A binder for this site on a HEAT repeat domain-containing protein had to cover oily and aromatic side chains while accommodating the charged and polar groups among them. Burying a nonpolar surface is generally favorable, but a polar group stripped of its water needs a new partner. The starting design was a helical minibinder of 90 residues.

Target sequence: MHTPADHLELARTENDGRVLHRLVRSPYPFVWQALAANPHTPPAALLELSAARDSAWNDNRLLRLLAEHPRADRTVLRAVLDATAAVLAEGERPYAAVLALAGREELEAGEVERLGTLRGASARLRGLLARRLDSRAPDRA

Starting binder sequence: SEEEKKKISKVIKRIFKLIKKAQDMDEEEIKKNISKVIKLVKRLMGKDSKALRIVAPQLEELAKSKASKDNMISNLKNILKFLIDFLKAL

This is the structural model for those sequences.
Amino acid sequence: MHTPADHLELARTENDGRVLHRLVRSPYPFVWQALAANPHTPPAALLELSAARDSAWNDNRLLRLLAEHPRADRTVLRAVLDATAAVLAEGERPYAAVLALAGREELEAGEVERLGTLRGASARLRGLLARRLDSRAPDRA
Amino acid sequence: SEEEKKKISKVIKRIFKLIKKAQDMDEEEIKKNISKVIKLVKRLMGKDSKALRIVAPQLEELAKSKASKDNMISNLKNILKFLIDFLKAL
């Protein structure tokens, strides 16, 4: 079966990382989102997905899912941060992705805080971001 | 099946017409027309209708979204491409 529906079903249910990685080449944003939501998707595939682009709405959803992914390592999270910054710089408002990144301790607080300085970032976002960053493990020293 | 192909073709034609007209619509008008497409999809959808069962919730999410006009049109095009590619694979 080689229909686009087969791609989506595999993205949702497959646990073999090699199969999931091949599905990154699917041209459908909802398959990318299913891959980013599948906990078995390997970091190499997540990294490739961080570069996938469609529209601000789909890109924002994908970036949030990647930022929240349990297998997203520092390399993946850095790529998601950079992609989110690019979207903000264009004047878009990927706030779910920004706030998801703020919850990831693999990223330095300063790296994430800089997102608040970009064109798309409102004062409300900066406030939410500051609160999220302040709530990160403040006693880990 | 031949019946499934006819159903998918009907939905393809309706979405294509919406995309063509959407340039002249505001966001509320586009959402109203997406709702009409959803009604068509649900009327045609049976338990065997894999493609229509996938696109119905995507259309519903789009109709309820705060997406801009351009984002709505882009997502309608994505759904159209999915349906066309599914039809080709049958």

The binder's third helix lay against the target's A5, L8, F30 and R61, and the loop after it met the target's W57. Its fourth helix ran from that tryptophan past the target's N58, D54 and P27 to F30, ending near T3 and P4. None of these binders was made or assayed, so every structure and binding outcome is a prediction. Each round applied script-chosen edits to the working design, the best binder up to that point, and was judged against it.

Round 1 introduced I54V/N71D. The variant was predicted to bind more avidly than the starting design, and both edits were carried forward. The smaller V54 still packed against the target's A5 and L8. In the fourth helix, D71 stayed against the target's W57 and added a hydrogen bond to its backbone, which suits a carboxylate able to accept from an amide NH. Binder K50 also formed a salt bridge with target D6. These polar contacts may explain the gain, though neither edit was tried alone.

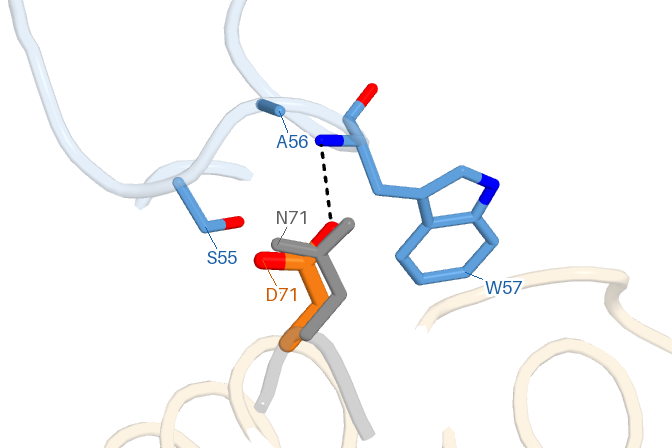
N71D beside target S55, A56 and W57, with the old side chain in gray, the new one in orange and target residues in blue. These views use one predicted model apiece and draw its polar contacts as dashes; the text goes by what most predictions agree on, which may be fewer bonds.

Round 2 introduced F82W/F86Y. Predicted engagement of the target was greatly reduced. In the fourth helix, F82 had lain among the target's P4, A5, Y28 and F30, and W82 no longer reached A5. Y86 kept target A5 but gave up T3 and P4. Binder V54 also left A5 and the K50 salt bridge broke, suggesting that the larger, more polar rings unsettled the neighboring helix.

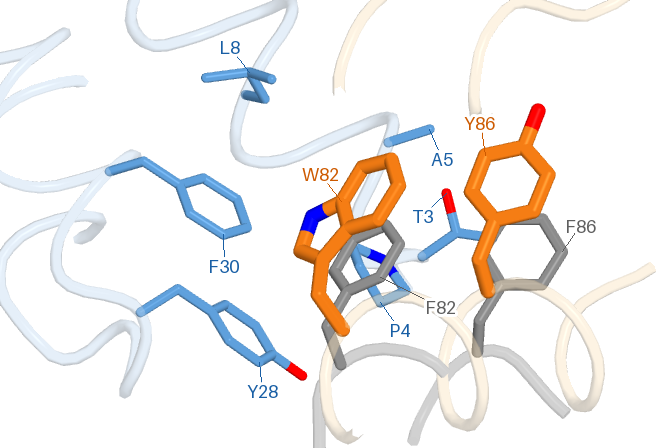
F82W/F86Y with target T3, P4, A5, L8, Y28 and F30.

Round 3 introduced S65G/D71G. With these edits, the binder was expected to grip less well. Loop residue S65 and helix residue D71 had both rested on the target's W57, and neither glycine held a steady contact. A new hydrogen bond from binder S74 to target D54 apparently did not make up for the lost packing and backbone bond. Glycine may also have loosened the helix.

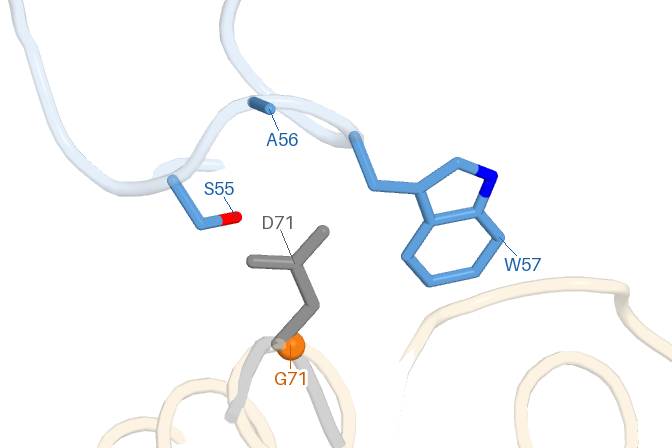
D71G with target S55, A56 and W57.

Round 4 introduced V54P/Q58S/F82V. The combination was predicted to be strongly affinity-reducing, and no reliable bound arrangement emerged. The original residues had together covered the target's P4, A5, L8, Y28 and F30. Proline tends to disrupt a helix, and serine and valine offer less surface than the side chains they replaced, so any of the edits could have contributed.

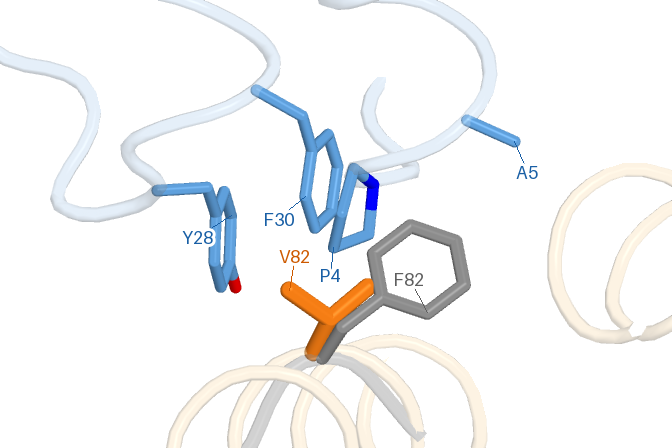
F82V laid onto the earlier design's pose, with target P4, A5, Y28 and F30.

Round 5 introduced K50R/D85E. Predicted binding stayed about level, and the working design was unchanged. R50 preserved the salt bridge to the target's D6. In the fourth helix, E85 kept the hydrogen bond to target Y28 and added packing on Y28 and P4, while binder V54 slipped off target A5. Both edits conserved charge, which probably let the polar pairings survive.

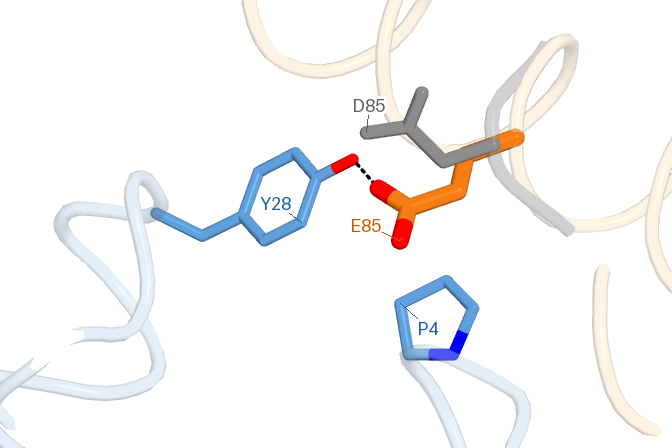
D85E with target P4 and Y28.

Round 6 introduced V54W/S74N. This variant was likely to bind far less avidly than the working design. W54 traded the target's A5 for F30 while keeping L8. In the fourth helix, S74 had only grazed target D54 and S55, whereas N74 hydrogen-bonded to the former and packed on the latter. However, binder D71 lost its backbone bond, so the bulky indole may have shifted the binder's seating.

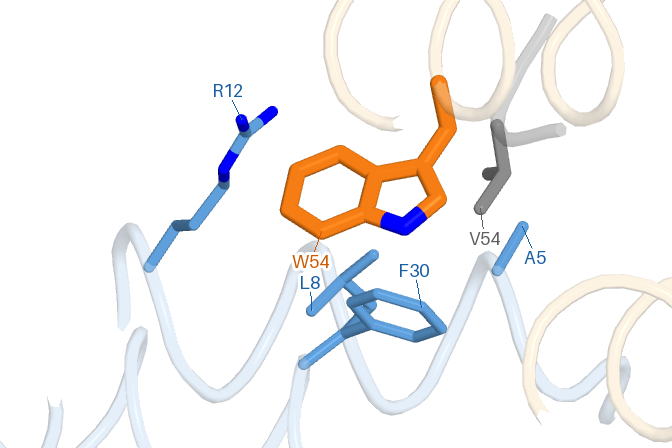
V54W with target A5, L8, R12 and F30.

Round 7 introduced V54K/N78Y/F82M. Computed engagement fell sharply, and the binder could not be placed with confidence. Lysine brought a charge to the position facing the target's nonpolar A5 and L8. Tyrosine replaced a compact amide that had packed on target P29 and hydrogen-bonded to D54, and methionine removed the ring beside target Y28 and F30. Each was a plausible liability, but none was isolated.

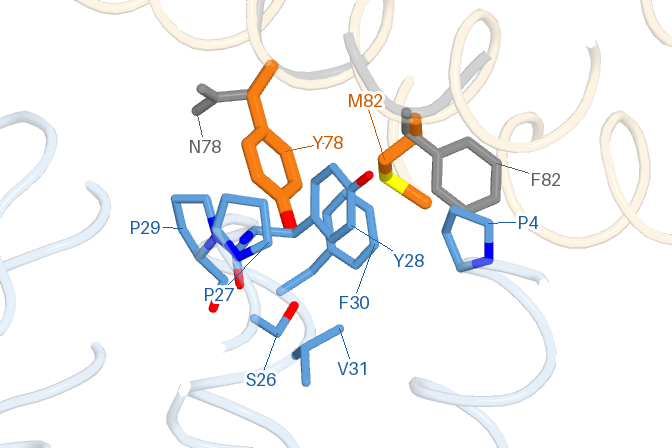
N78Y/F82M laid onto the earlier design's pose, with target P4, Y28, P29 and F30 among the residues drawn.

Round 8 introduced E61D/F86S. The modelled grip improved, and both edits entered the working design. In the third helix, the shorter D61 kept the salt bridge with the target's R61 but stopped packing on W57. S86 merely brushed target P4, where phenylalanine had covered T3, P4 and A5. The contacts did not explain the gain, though the result indicated that a ring at binder position 86 was dispensable.

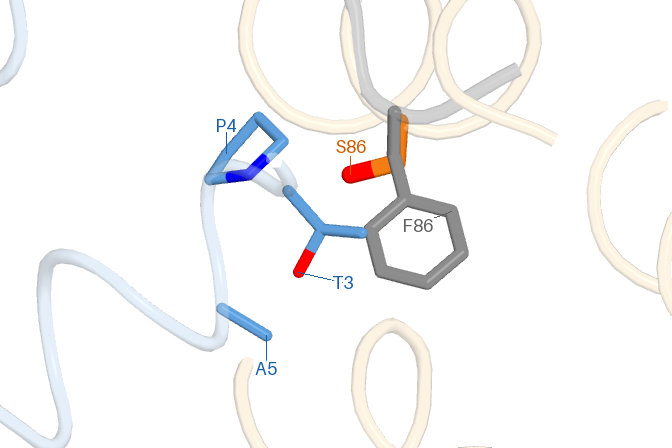
F86S with target T3, P4 and A5.

Round 9 introduced K66Y/D71F. The prediction classed this pair as severely affinity-reducing. Binder loop position 66 had no lasting contact with either side chain. F71 spread over the target's S55, A56 and W57 but could not hydrogen-bond to the backbone as aspartate had. Broader nonpolar contact seemed a poor substitute for that polar partner.

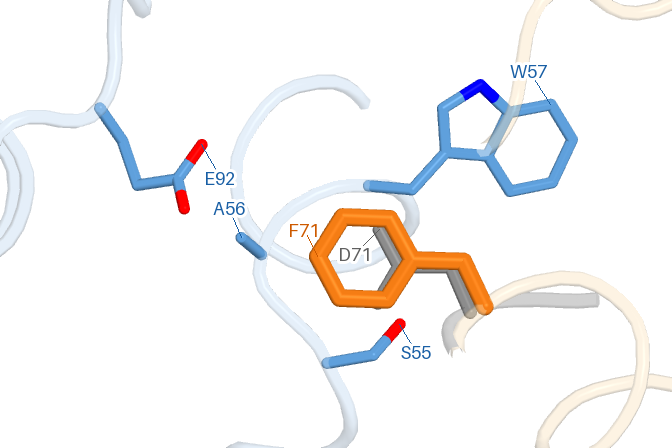
D71F with target S55, A56, W57 and E92.

Round 10 introduced V54F/D71E. Predicted binding dropped steeply. F54 retained the target's A5 and L8 and reached E9, which also formed a salt bridge with binder K50. E71 kept both the packing and the backbone bond at target W57. The contacts left the loss unexplained, although strain from fitting larger side chains was possible.

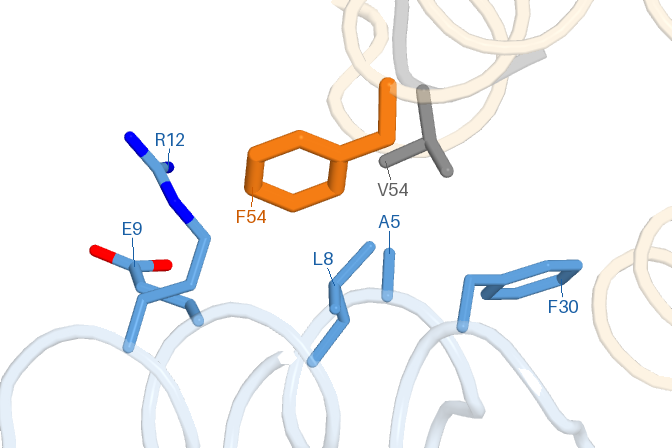
V54F with target A5, L8, E9, R12 and F30.

Round 11 introduced K66G/N78E. The variant was expected to bind more avidly, and it became the working design. G66 lightly touched the target's W57, which lysine had not steadily contacted. E78 stayed on target P29 and switched its hydrogen bond from D54 to N58, leaving its negative charge close to that of D54. Binder K50 gained packing on target A5, D6 and E9, while binder D71 and N75 lost their hydrogen bonds and K81 left target P27. The contacts were too mixed to explain the gain, though glycine may have eased the loop's turn.

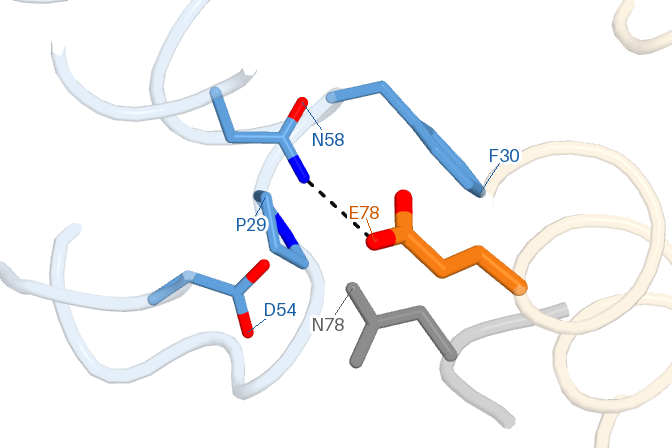
N78E with target P29, F30, D54 and N58.

Round 12 introduced V37A/N75H. Target engagement was predicted to be much reduced. Position 37, in the binder's second helix, had no steady target contact before or after. In the fourth helix, H75 only skimmed the target's W57 and N58, as asparagine had. Binder E78 gained target F30, but K50 lost its packing. The smaller alanine may have weakened the binder's own fold, a cost that interface contacts would not directly show.

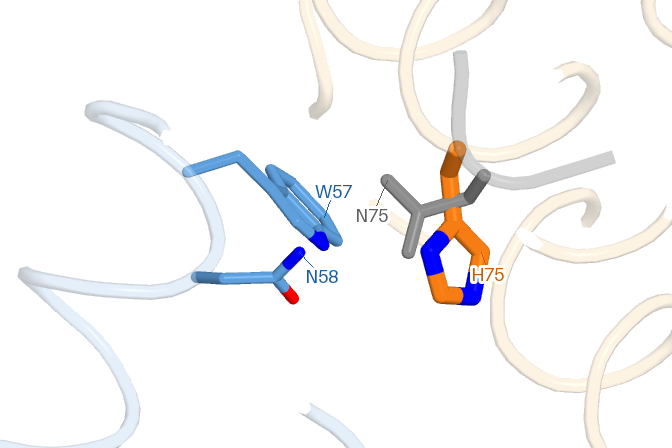
N75H with target W57 and N58.

Round 13 introduced D26N/K64G/E78N. This binder was computed to hold the target less well. Neither loop position 26 nor position 64, in the third helix, made steady target contact. N78 restored the hydrogen bond to target D54 in place of the one to N58. Binder N75 bonded to target N58 again and joined L62 on W57, but K50 lost its packing. The cost may have come from that loss or from placing glycine in a helix.

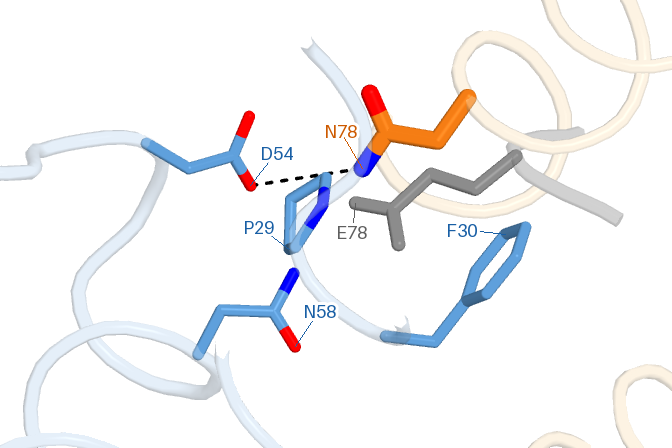
E78N with target P29, F30, D54 and N58.

Round 14 introduced M45I/N75H/E78N. The set was predicted to be affinity-enhancing and was carried forward. Loop residue I45, like the methionine before it, made no steady target contact. H75 now packed on the target's F30 and W57 and hydrogen-bonded to N58, using both the flat face and the polar edge of its ring. N78 again paired with target D54, removing the neighboring like charges. Binder K50 lost its packing, but L62 gained target W57, K81 regained P27 and D71 recovered its backbone bond.

N75H and E78N had each appeared in a losing variant. Histidine may have needed the neutral N78 nearby to settle in, but the accompanying edits also differed, so that remained an inference.

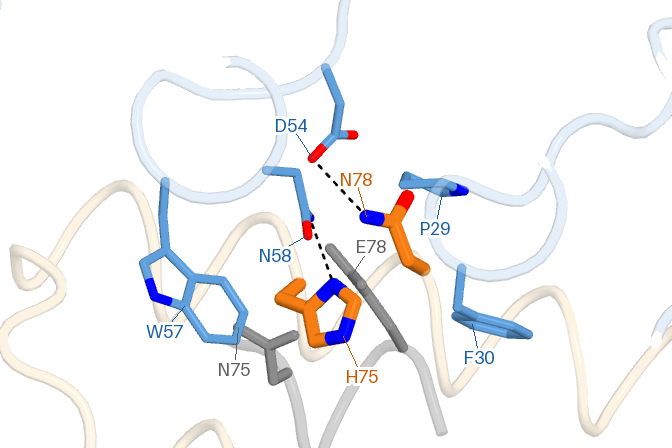
N75H/E78N with target P29, F30, D54, W57 and N58.

Round 15 introduced Q58R/D61V/A89P. Modelled binding fell heavily, with no dependable placement on the target. Q58 had packed on the target's F30, D61 had paired with its R61, and A89 had rested on its T3. Removing the acid while adding an arginine nearby could have turned attraction to target R61 into repulsion, and proline may have distorted the end of the fourth helix.

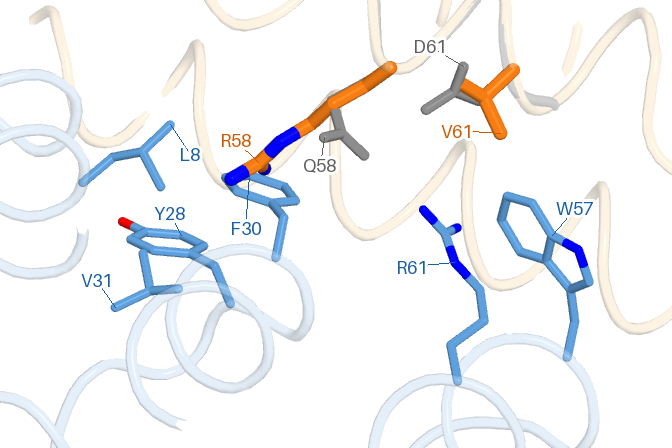
Q58R/D61V laid onto the earlier design's pose, with target F30, W57 and R61 among the residues drawn.

Round 16 introduced A51M/L62W, both in the third helix. The variant was likely to bind much less avidly. M51 packed on the target's T3 and A5, where alanine had only grazed A5. W62, however, made just slight contact with target W57, against which leucine had packed. Binder A67 also left W57 and H75 left target F30, suggesting that added bulk disturbed the fit around these aromatics.

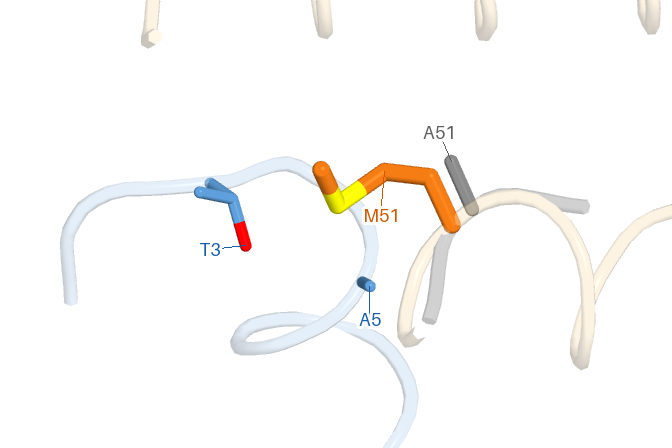
A51M with target T3 and A5.

Round 17 introduced Q58W/N78V. Expected engagement was far below that of the working design. W58 kept the target's F30 and added L8, while V78 kept P29 and added F30 but could not hydrogen-bond to D54. Binder D61 lost its salt bridge, D71 its backbone bond and V54 its contact with target A5. The extra nonpolar packing appeared to come at the expense of polar pairings across the site.

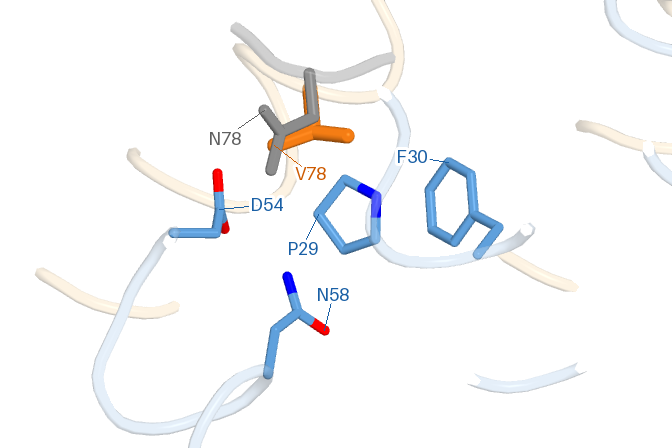
N78V with target P29, F30, D54 and N58.

Round 18 introduced S65Q/D71R. The predicted grip was far weaker. Q65 still lay on the target's W57. R71 packed on target A56 and W57 but gave up S55 and the backbone bond, as might be expected when a hydrogen-bond donor replaces an acceptor. Binder L62 and A67 both came away from W57, so the longer side chains may have pried open this corner.

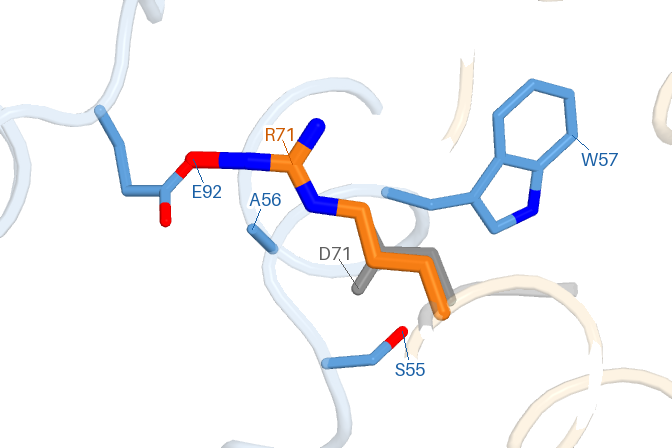
D71R with target S55, A56, W57 and E92.

Round 19 introduced L62F/S65W. The pair was computed to be affinity-reducing. W65 packed on the target's W57 as serine had, but F62 lost the contact made by leucine. Binder A67 left W57 too, and H75 lost both target F30 and its bond to N58, although S74 gained a bond to target D54. Larger rings again seemed to displace a closer arrangement.

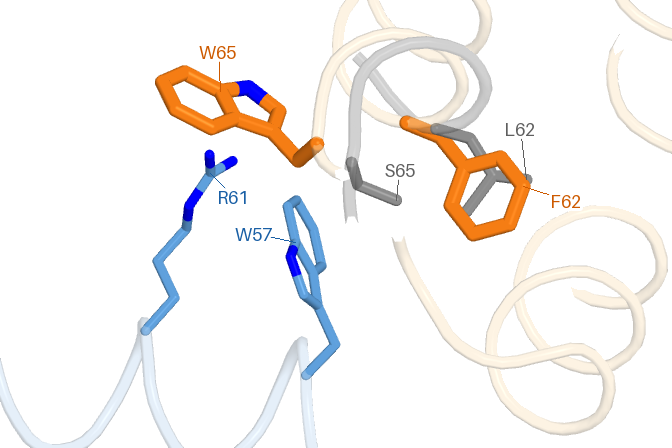
L62F/S65W with target W57 and R61.

The best design overall was the one from round 14, predicted to bind far better than the start and with a confidently modelled interface. It carried M45I/I54V/E61D/K66G/N71D/N75H/F86S, with position 78 back at its original asparagine.

Final binder sequence: SEEEKKKISKVIKRIFKLIKKAQDMDEEEIKKNISKVIKLVKRLIGKDSKALRVVAPQLEDLAKSGASKDDMISHLKNILKFLIDSLKAL

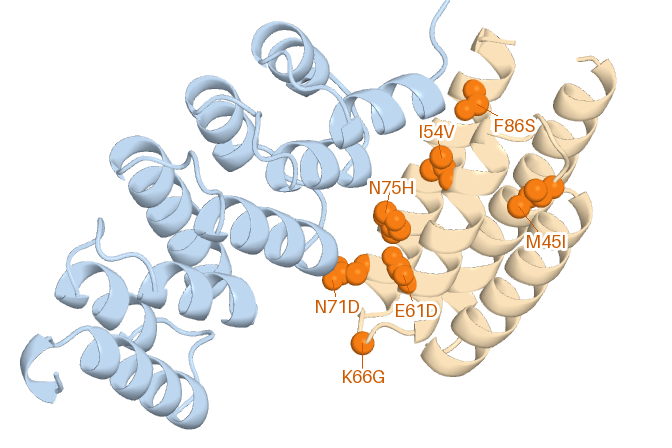
The whole final complex, with the target in pale blue, the binder in pale orange and side chains that differ from the start as orange spheres.

The predictions favored a close fit from modest side chains over the target's nonpolar patch. A small aliphatic residue at binder position 54 covered target A5, L8 and F30, with binder Q58 also on F30 and F82 among target P4, A5, Y28 and F30. Target W57 was best surrounded by binder L62, S65, A67, D71 and H75, the last also reaching target F30. Binder K81 on target P27 and Y28, and A89 on target T3, completed the packing.

They also favored matched polar partners: a base at binder 50 for target D6, an acid at 61 for target R61, aspartate at 71 for the backbone of target W57, and an acid at 85 for target Y28. Histidine at binder 75 served target N58 when accompanied by asparagine at 78 for target D54, although glutamate at 78 had also featured in a gain.

They disfavored variants with large rings at binder 54, 58, 62 or 65, replacements for F82 or D71, or proline in the contacting helices. Since edits always came in groups, these preferences described combinations more firmly than single residues.